Student: What surface does this minibinder cover on its target, a NifB/NifX family molybdenum-iron cluster-binding protein from Paenibacillaceae?

Target sequence: MKIAFASINGKYLDCHFGQCSSFSIFSFSANGYKWLESRSMPEYSEETHGHERIQSRVDAIRDCKLLFVSTIGNEAVQRLMNAGIMTIKVNAGTEIIAQLEKMRLMLMEHPPLWLLRAMLRSDDDEKGEEA

Starting binder: MRTFTREELEAALDIAEAIEGATLVVPAADVPGEFAELTPEEGRAQLRRIPDDAPARLPRPRRRR

Here is the predicted structure of the unmutated complex.
Amino acid sequence: MKIAFASINGKYLDCHFGQCSSFSIFSFSANGYKWLESRSMPEYSEETHGHERIQSRVDAIRDCKLLFVSTIGNEAVQRLMNAGIMTIKVNAGTEIIAQLEKMRLMLMEHPPLWLLRAMLRSDDDEKGEEA
Amino acid sequence: MRTFTREELEAALDIAEAIEGATLVVPAADVPGEFAELTPEEGRAQLRRIPDDAPARLPRPRRRR
Repeated sequence: MKIAFASINGKYLDCHFGQCSSFSIFSFSANGYKWLESRSMPEYSEETHGHERIQSRVDAIRDCKLLFVSTIGNEAVQRLMNAGIMTIKVNAGTEIIAQLEKMRLMLMEHPPLWLLRAMLRSDDDEKGEEA
Repeated sequence: MRTFTREELEAALDIAEAIEGATLVVPAADVPGEFAELTPEEGRAQLRRIPDDAPARLPRPRRRR
């Protein structure tokens, strides 16, 4: 499963979703977490509409199931939900790696059902699932 | 929460519980266009009060035109 963090430098959640210059992408599974990539957002002119900024960011993380962010507006949340992405709001300044470690420890003690499905076949959308 | 399955919502709440101060952002039930932040405890309580088959919305895109 892929998860996204709205972060400028990949260390802290301290970025408004609509203004974030990059997203840090991790895989998260029974094996823990693994950094995949940093997805940089193109710089737009000051005249770029907020709607386009929001939509481009949603599109950049459309393959993720979860977004972690410290600040986000209602339009962005709505668009993320329409794309099938759940939003978890965390305190500004939360350290991404520390958060991932807590999530990993949680999986070791109480693996959630969605993770078991991901390990067994919950991401078998390559079977021709219409997206 | 009407756009996600119960399993997806429960998983997100489990993840949020692992993180101090995290909340799940969901649509406010009676206020269009507004969103609420639910702690894991609040989110699970809300799921128990809502019929769990109502938002069985799989991530099914519209048919391609």

Tutor: It covers an exposed strand and the helices on either side. The binder's first strand pairs with target Thr87 and Lys89, its first helix lies against Met86, Ile88, Met103 and Trp114, and its second strand reaches Asn74 and Val77. All structures and binding outcomes here are computed estimates, and none has been measured.

Student: What does p.Glu20Pro do to the binder?

Tutor: It is predicted to be tolerated. The loop glutamate only brushes target Asn91, while proline rests against Lys102, with no net benefit. The starting design remains the current lead.

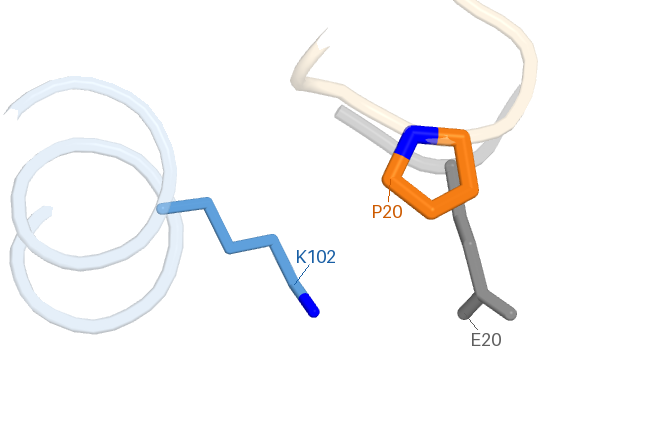
The p.Glu20Pro change beside target Lys102, with the old side chain gray, the new one orange and target residues blue. Each close-up shows one of several predicted models, with close polar atoms joined by dashes; the text goes by what most predictions agree on, which may be fewer bonds.

Student: And p.Glu7Gln + p.Ile15Val + p.Leu24Pro?

Tutor: This mutant is predicted to be severely damaging, and no reliable complex emerges. Valine shortens a helix side chain that meets target Phe68, Ile88 and Met103, while proline removes a backbone NH from the pairing strand. Either could matter, and the glutamine is not separately assessed.

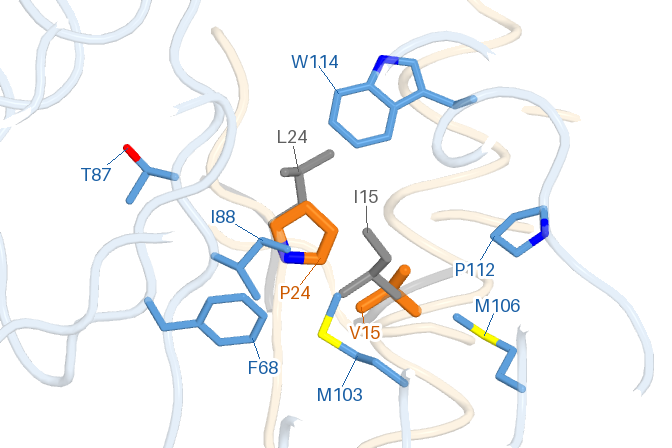
The p.Ile15Val and p.Leu24Pro changes, with target Phe68, Thr87, Ile88 and Met103.

Student: How about p.Ile15Leu + p.Leu24Met + p.Glu37Asp?

Tutor: Together they are predicted to be tolerated. Leu15 keeps target Met103 and trades Phe68 and Ile88 for Met1, Phe28 and Leu66. Met24 settles against target Ile88, and Asp37 preserves the salt bridge to Lys89. Each keeps its chemical character, but none is carried forward.

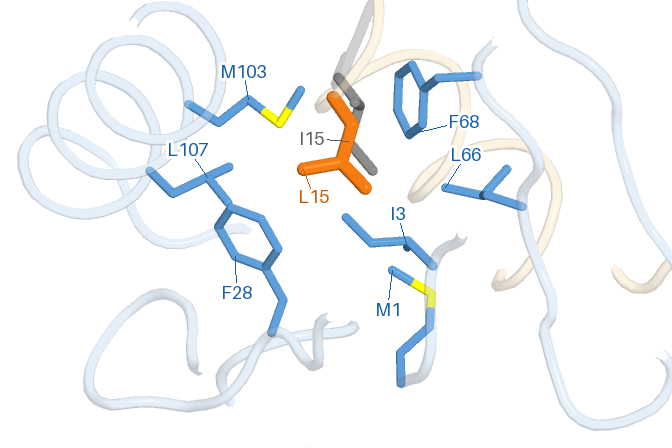
The p.Ile15Leu change among target Met1, Phe28, Leu66 and Met103.

Student: What happens with p.Ala22Leu?

Tutor: The prediction is severely damaging, with no dependable binding mode. This alanine sits just before the binder's first strand, grazing target Ile88, Lys89 and Val90. Leucine probably cannot fit without pushing the paired strands apart.

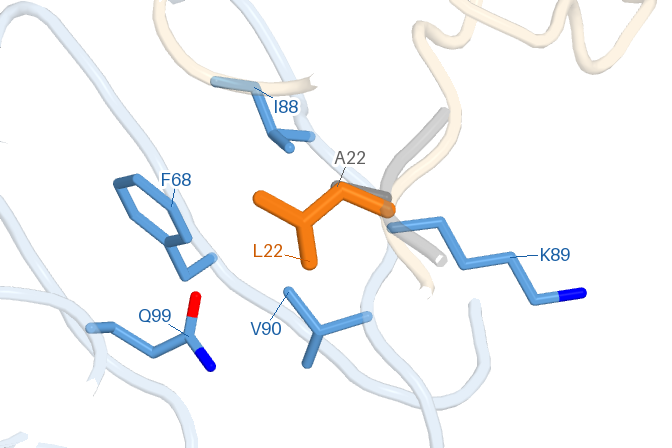
The p.Ala22Leu change near target Ile88, Lys89 and Val90.

Student: What about p.Phe4Met + p.Ile15Phe + p.Val25Ser?

Tutor: That combination is predicted to be damaging. Met4 keeps target Met81 and Met86 but loses Gly84 and Ile85. Phe15 reaches more of the hydrophobic patch, including target Leu107 and Trp114, and Ser25 keeps valine's partners with a smaller, polar side chain. Broader contact does not ensure a better fit, though no single change can be blamed.

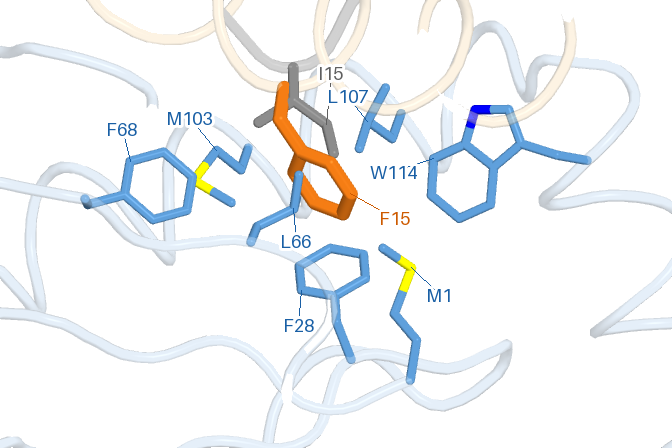
The p.Ile15Phe change with target Phe68, Met103, Leu107 and Trp114.

Student: How does p.Leu24Ser fare?

Tutor: It is predicted to be damaging. Leucine only skims target Thr87 and Ile88. Ser24 makes a backbone hydrogen bond with Lys89, but the binder shifts, and its Phe4 leaves target Met81, Gly84 and Ile85. A hydrophobic residue here may help hold the binder in position.

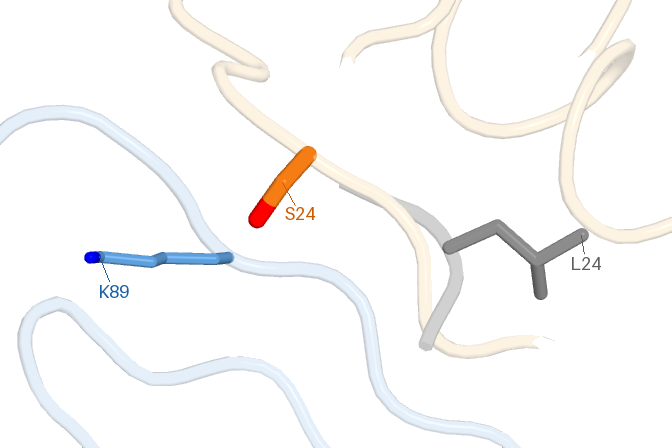
The p.Leu24Ser change beside target Lys89, with the old binder overlaid on the new pose.

Student: And p.Thr3Glu + p.Ala12Gly + p.Glu20Pro?

Tutor: These are predicted to be tolerated, leaving the current lead in place. Position 3 has no stable target contact either way. Gly12 loosens the helix's contact with target Met86, and Pro20 just reaches Asn91 and Lys102. Alanine's methyl group seems dispensable in this setting.

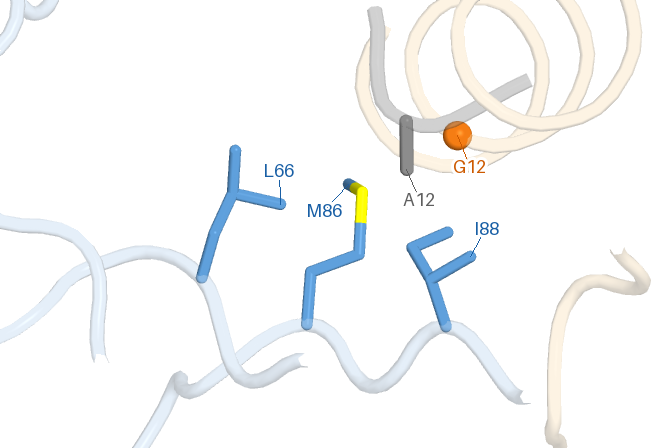
The p.Ala12Gly change near target Leu66, Met86 and Ile88.

Student: Does p.Pro27Ala make a difference?

Tutor: Hardly any is predicted, so it is tolerated but not kept. Alanine touches target Met81 as proline does, suggesting that a small nonpolar group suffices at this strand position.

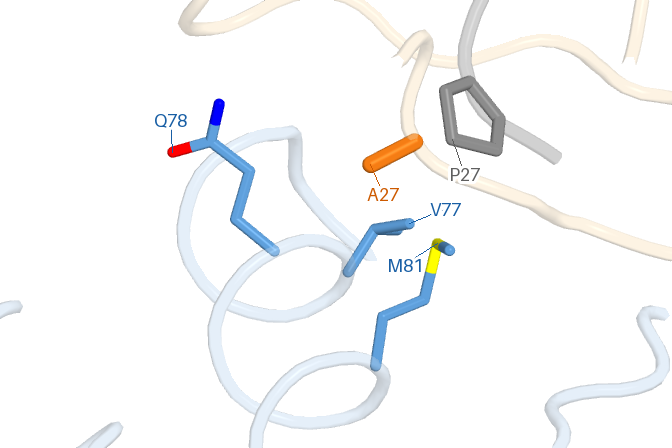
The p.Pro27Ala change with target Val77, Gln78 and Met81.

Student: What of p.Thr23Trp + p.Val25Trp + p.Phe35Asn?

Tutor: The predicted effect is severely damaging, and the binder has no credible placement. Positions 23 and 25 make the backbone bonds to target Lys89 and Thr87, which bulky tryptophans could obstruct. Asparagine also replaces the ring lying on the target helix from Asn74 to Met81. Their shares cannot be separated.

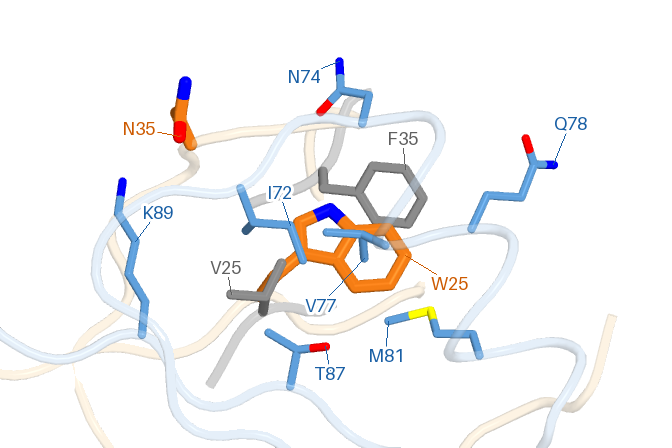
The p.Phe35Asn and p.Val25Trp changes, overlaid on the earlier pose, with target Asn74, Val77, Thr87 and Lys89.

Student: How does p.Glu7Gln + p.Val25Ser + p.Glu34Ser compare?

Tutor: It is predicted to be damaging. Gln7 and Ser34 stay at the fringe, near target Trp114 and Asn74 respectively. Ser25 keeps its backbone bond to target Thr87 but no longer packs against it. Both mutants containing Ser25 fall behind, hinting that valine's nonpolar branches matter, although neither isolates it.

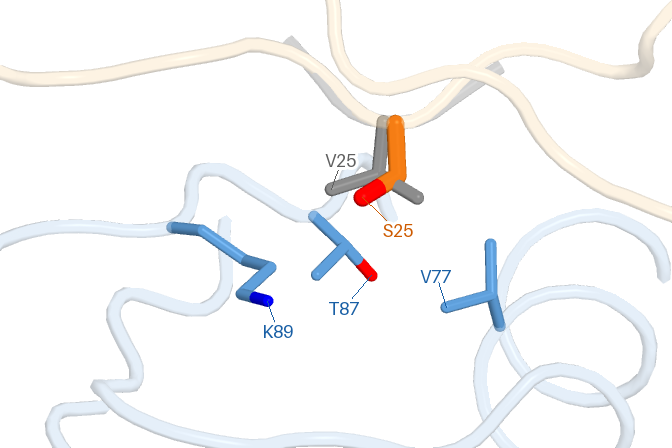
The p.Val25Ser change with target Val77, Thr87 and Lys89.

Student: And p.Ala16Leu + p.Ala18Met + p.Phe35Leu?

Tutor: Damaging is the prediction here. Leu16 still meets target Ile88, while Met18 keeps Met103 and Met106 but loses Lys102. Leu35 gives up target Gln78 and Met81 and picks up Gly73. Either crowding along the binder's helix or the missing ring could be responsible.

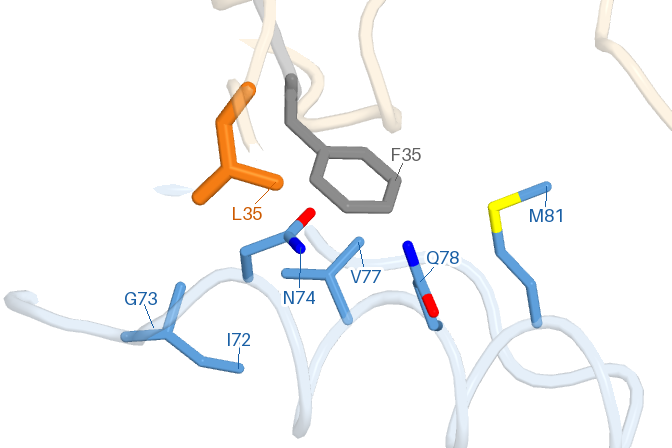
The p.Phe35Leu change with target Gly73, Asn74, Val77, Gln78 and Met81.

Student: What does p.Phe35Leu do alone?

Tutor: Alone it is predicted to be tolerated. Leucine retains target Asn74 and Val77, and binder Pro27 now contacts Val77 and Gln78, perhaps compensating. The ring seems unnecessary, which points toward the helix changes in the previous mutant. The current lead stands.

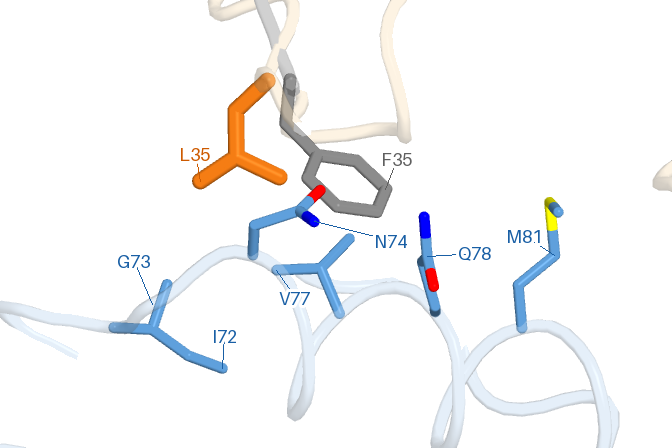
The p.Phe35Leu change by itself, near target Asn74, Val77 and Gln78.

Student: And p.Ile15Leu by itself?

Tutor: This too is predicted to be tolerated, without displacing the current lead. Leucine leaves target Phe68 and Ile88, keeps Met103, and reaches Phe28, Leu66, Leu107 and Trp114. The patch appears broad enough for either aliphatic shape.

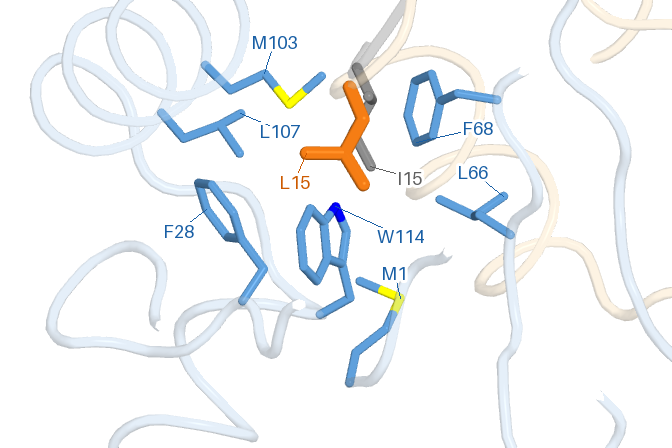
The p.Ile15Leu change with target Phe28, Leu66, Met103, Leu107 and Trp114.

Student: What comes of p.Ile19Leu + p.Leu24Glu + p.Phe35Asn?

Tutor: They are predicted to be severely damaging, yielding no trustworthy complex. Leucine reshapes a loop residue nestled against target Phe68, Gln99 and Met103, while positions 24 and 35 lose hydrophobic side chains. Glu24 is suspect given the serine result, but Asn35 also appears in another mutant with no reliable pose.

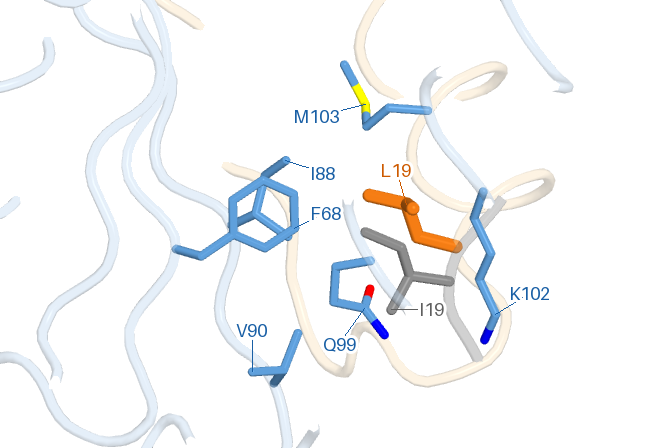
The p.Ile19Leu change with target Phe68, Gln99, Lys102 and Met103.

Student: How about p.Thr3Arg + p.Glu20Pro + p.Ala22Ser?

Tutor: The set is predicted to be damaging. Arg3 finds no lasting partner, Pro20 rests on target Lys102, and Ser22 presses against Val90, which alanine only grazes. Binder Phe4 also loses target Gly84. Since Pro20 is tolerated alone, a hydroxyl in the tight space at 22 is a plausible cause, though Arg3 is not excluded.

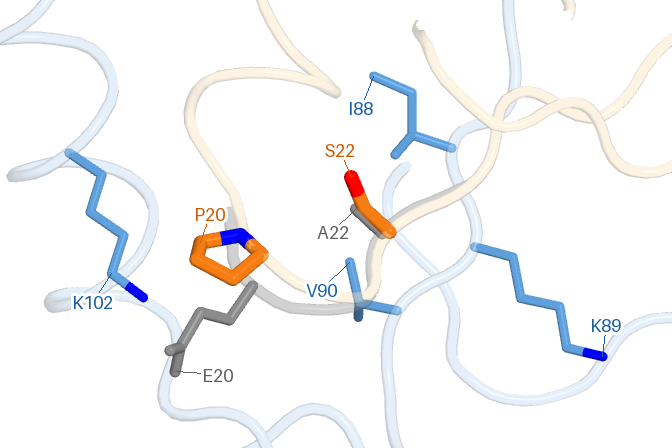
The p.Ala22Ser and p.Glu20Pro changes with target Ile88, Lys89, Val90 and Lys102.

Student: What does p.Phe35Lys do?

Tutor: It is predicted to be advantageous, and this mutant becomes the current lead. Lysine gives up target Gln78 and Met81, keeps Asn74 and Val77, and adds a hydrogen bond to Asn74 involving the backbone. Its hydrocarbon stem may supply enough packing while its charge stays in water. Elsewhere, binder Leu24 gains target Met86 and Pro27 gains Val77, while Ile15 loses Phe68 and Ile19 trades Met103 for Lys102, so the benefit may not be purely local.

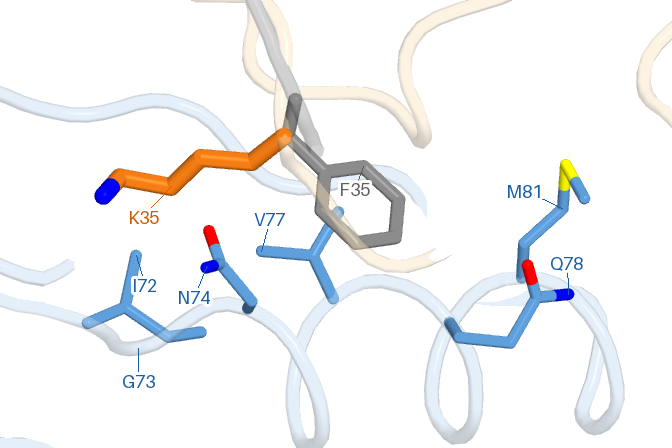
The p.Phe35Lys change with target Asn74, Val77, Gln78 and Met81.

Student: What if p.Leu13Phe is added to that?

Tutor: The addition is predicted to be damaging and is not kept. Neither side chain at this helix position stays in touch with the target, so the contacts do not explain the loss.

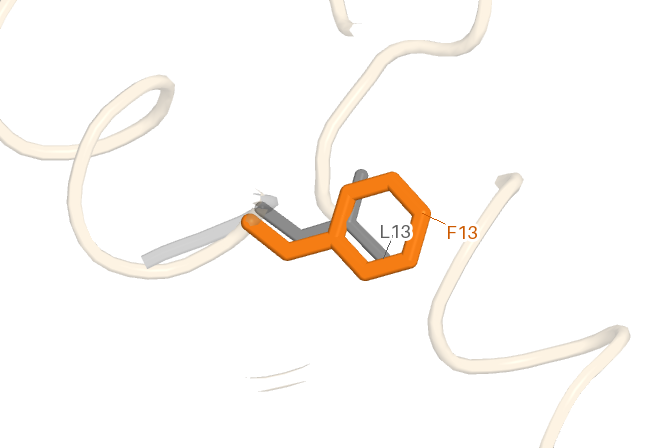
The p.Leu13Phe change, with no target residue near enough to show.

Student: And p.Phe4Tyr + p.Ile15Gly + p.Leu24Arg?

Tutor: Against the current lead, this is predicted to be severely damaging, with no convincing docking. Glycine removes the side chain contacting target Leu66, Met103 and Met106, and may weaken the binder's helix. Arg24 and Tyr4 bring a charge and a hydroxyl to positions lying on target Met86. Any of these could contribute.

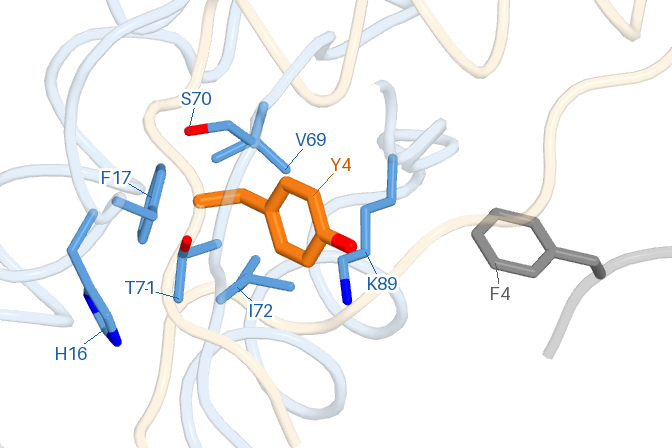
The p.Phe4Tyr change, with the mutant overlaid on the earlier pose and target His16, Phe17, Ile72 and Lys89 shown.

Student: What about p.Ala16Val + p.Ala54Glu + p.Pro59Arg?

Tutor: This mutant is predicted to be advantageous and becomes the current lead. Ala16 only brushes target Ile88 in the preceding lead, whereas Val16 sits firmly against it, and binder Ile15 regains that contact. Valine plausibly fills a small hydrophobic gap. The loop residues Glu54 and Arg59 make no persistent target contact, but indirect effects are possible, so valine cannot take sole credit.

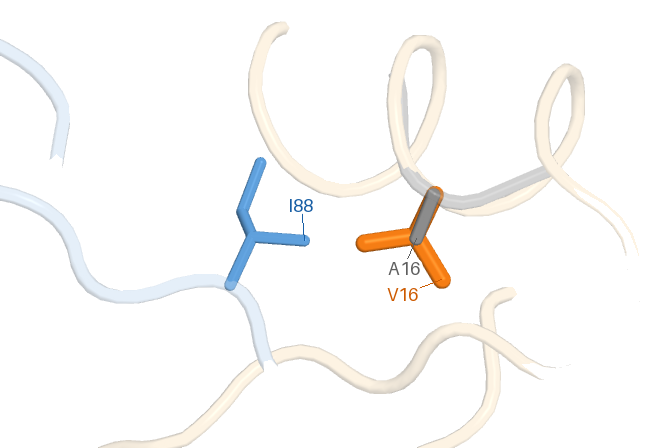
The p.Ala16Val change beside target Ile88.

Student: Which design is best overall?

Tutor: That last one, carrying p.Ala16Val + p.Phe35Lys + p.Ala54Glu + p.Pro59Arg. Its predicted binding is far better than the starting design's, and its interface is modelled with confidence.

Final binder: MRTFTREELEAALDIVEAIEGATLVVPAADVPGEKAELTPEEGRAQLRRIPDDEPARLRRPRRRR

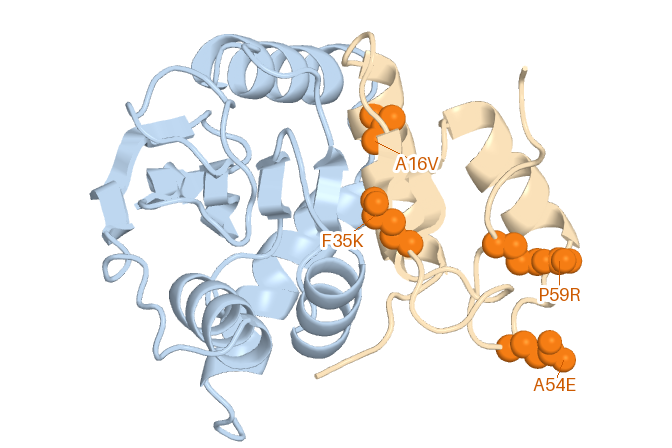
The whole final complex, with the target pale blue, the binder pale orange and side chains differing from the start as orange spheres.

Student: So what does this target want from a binder?

Tutor: The predictions favor a paired strand flanked by hydrophobic packing. Binder Thr23 and Val25 make backbone bonds to target Lys89 and Thr87, and an acidic residue at 37 forms a salt bridge with Lys89. Position 22 seems to need alanine's small size, 24 a hydrophobic side chain, and 25 probably a compact nonpolar one.

Around the binder's helix, they favor isoleucine or leucine at 15 for the patch near target Met103, and probably valine at 16 against Ile88. Binder Phe4 covers target Met81 and Met86, and Ile19 meets Phe68, though neither is varied alone. At 35, lysine against target Asn74 and Val77 is preferred to phenylalanine or leucine, while 20 and 27 allow some variation.

The changes to avoid most clearly are leucine at 22, serine at 24 and phenylalanine at 13. On evidence from combined changes only, the predictions also discourage proline or charge at 24, tryptophans in the pairing strand, serine at 25, glycine at 15 and asparagine at 35.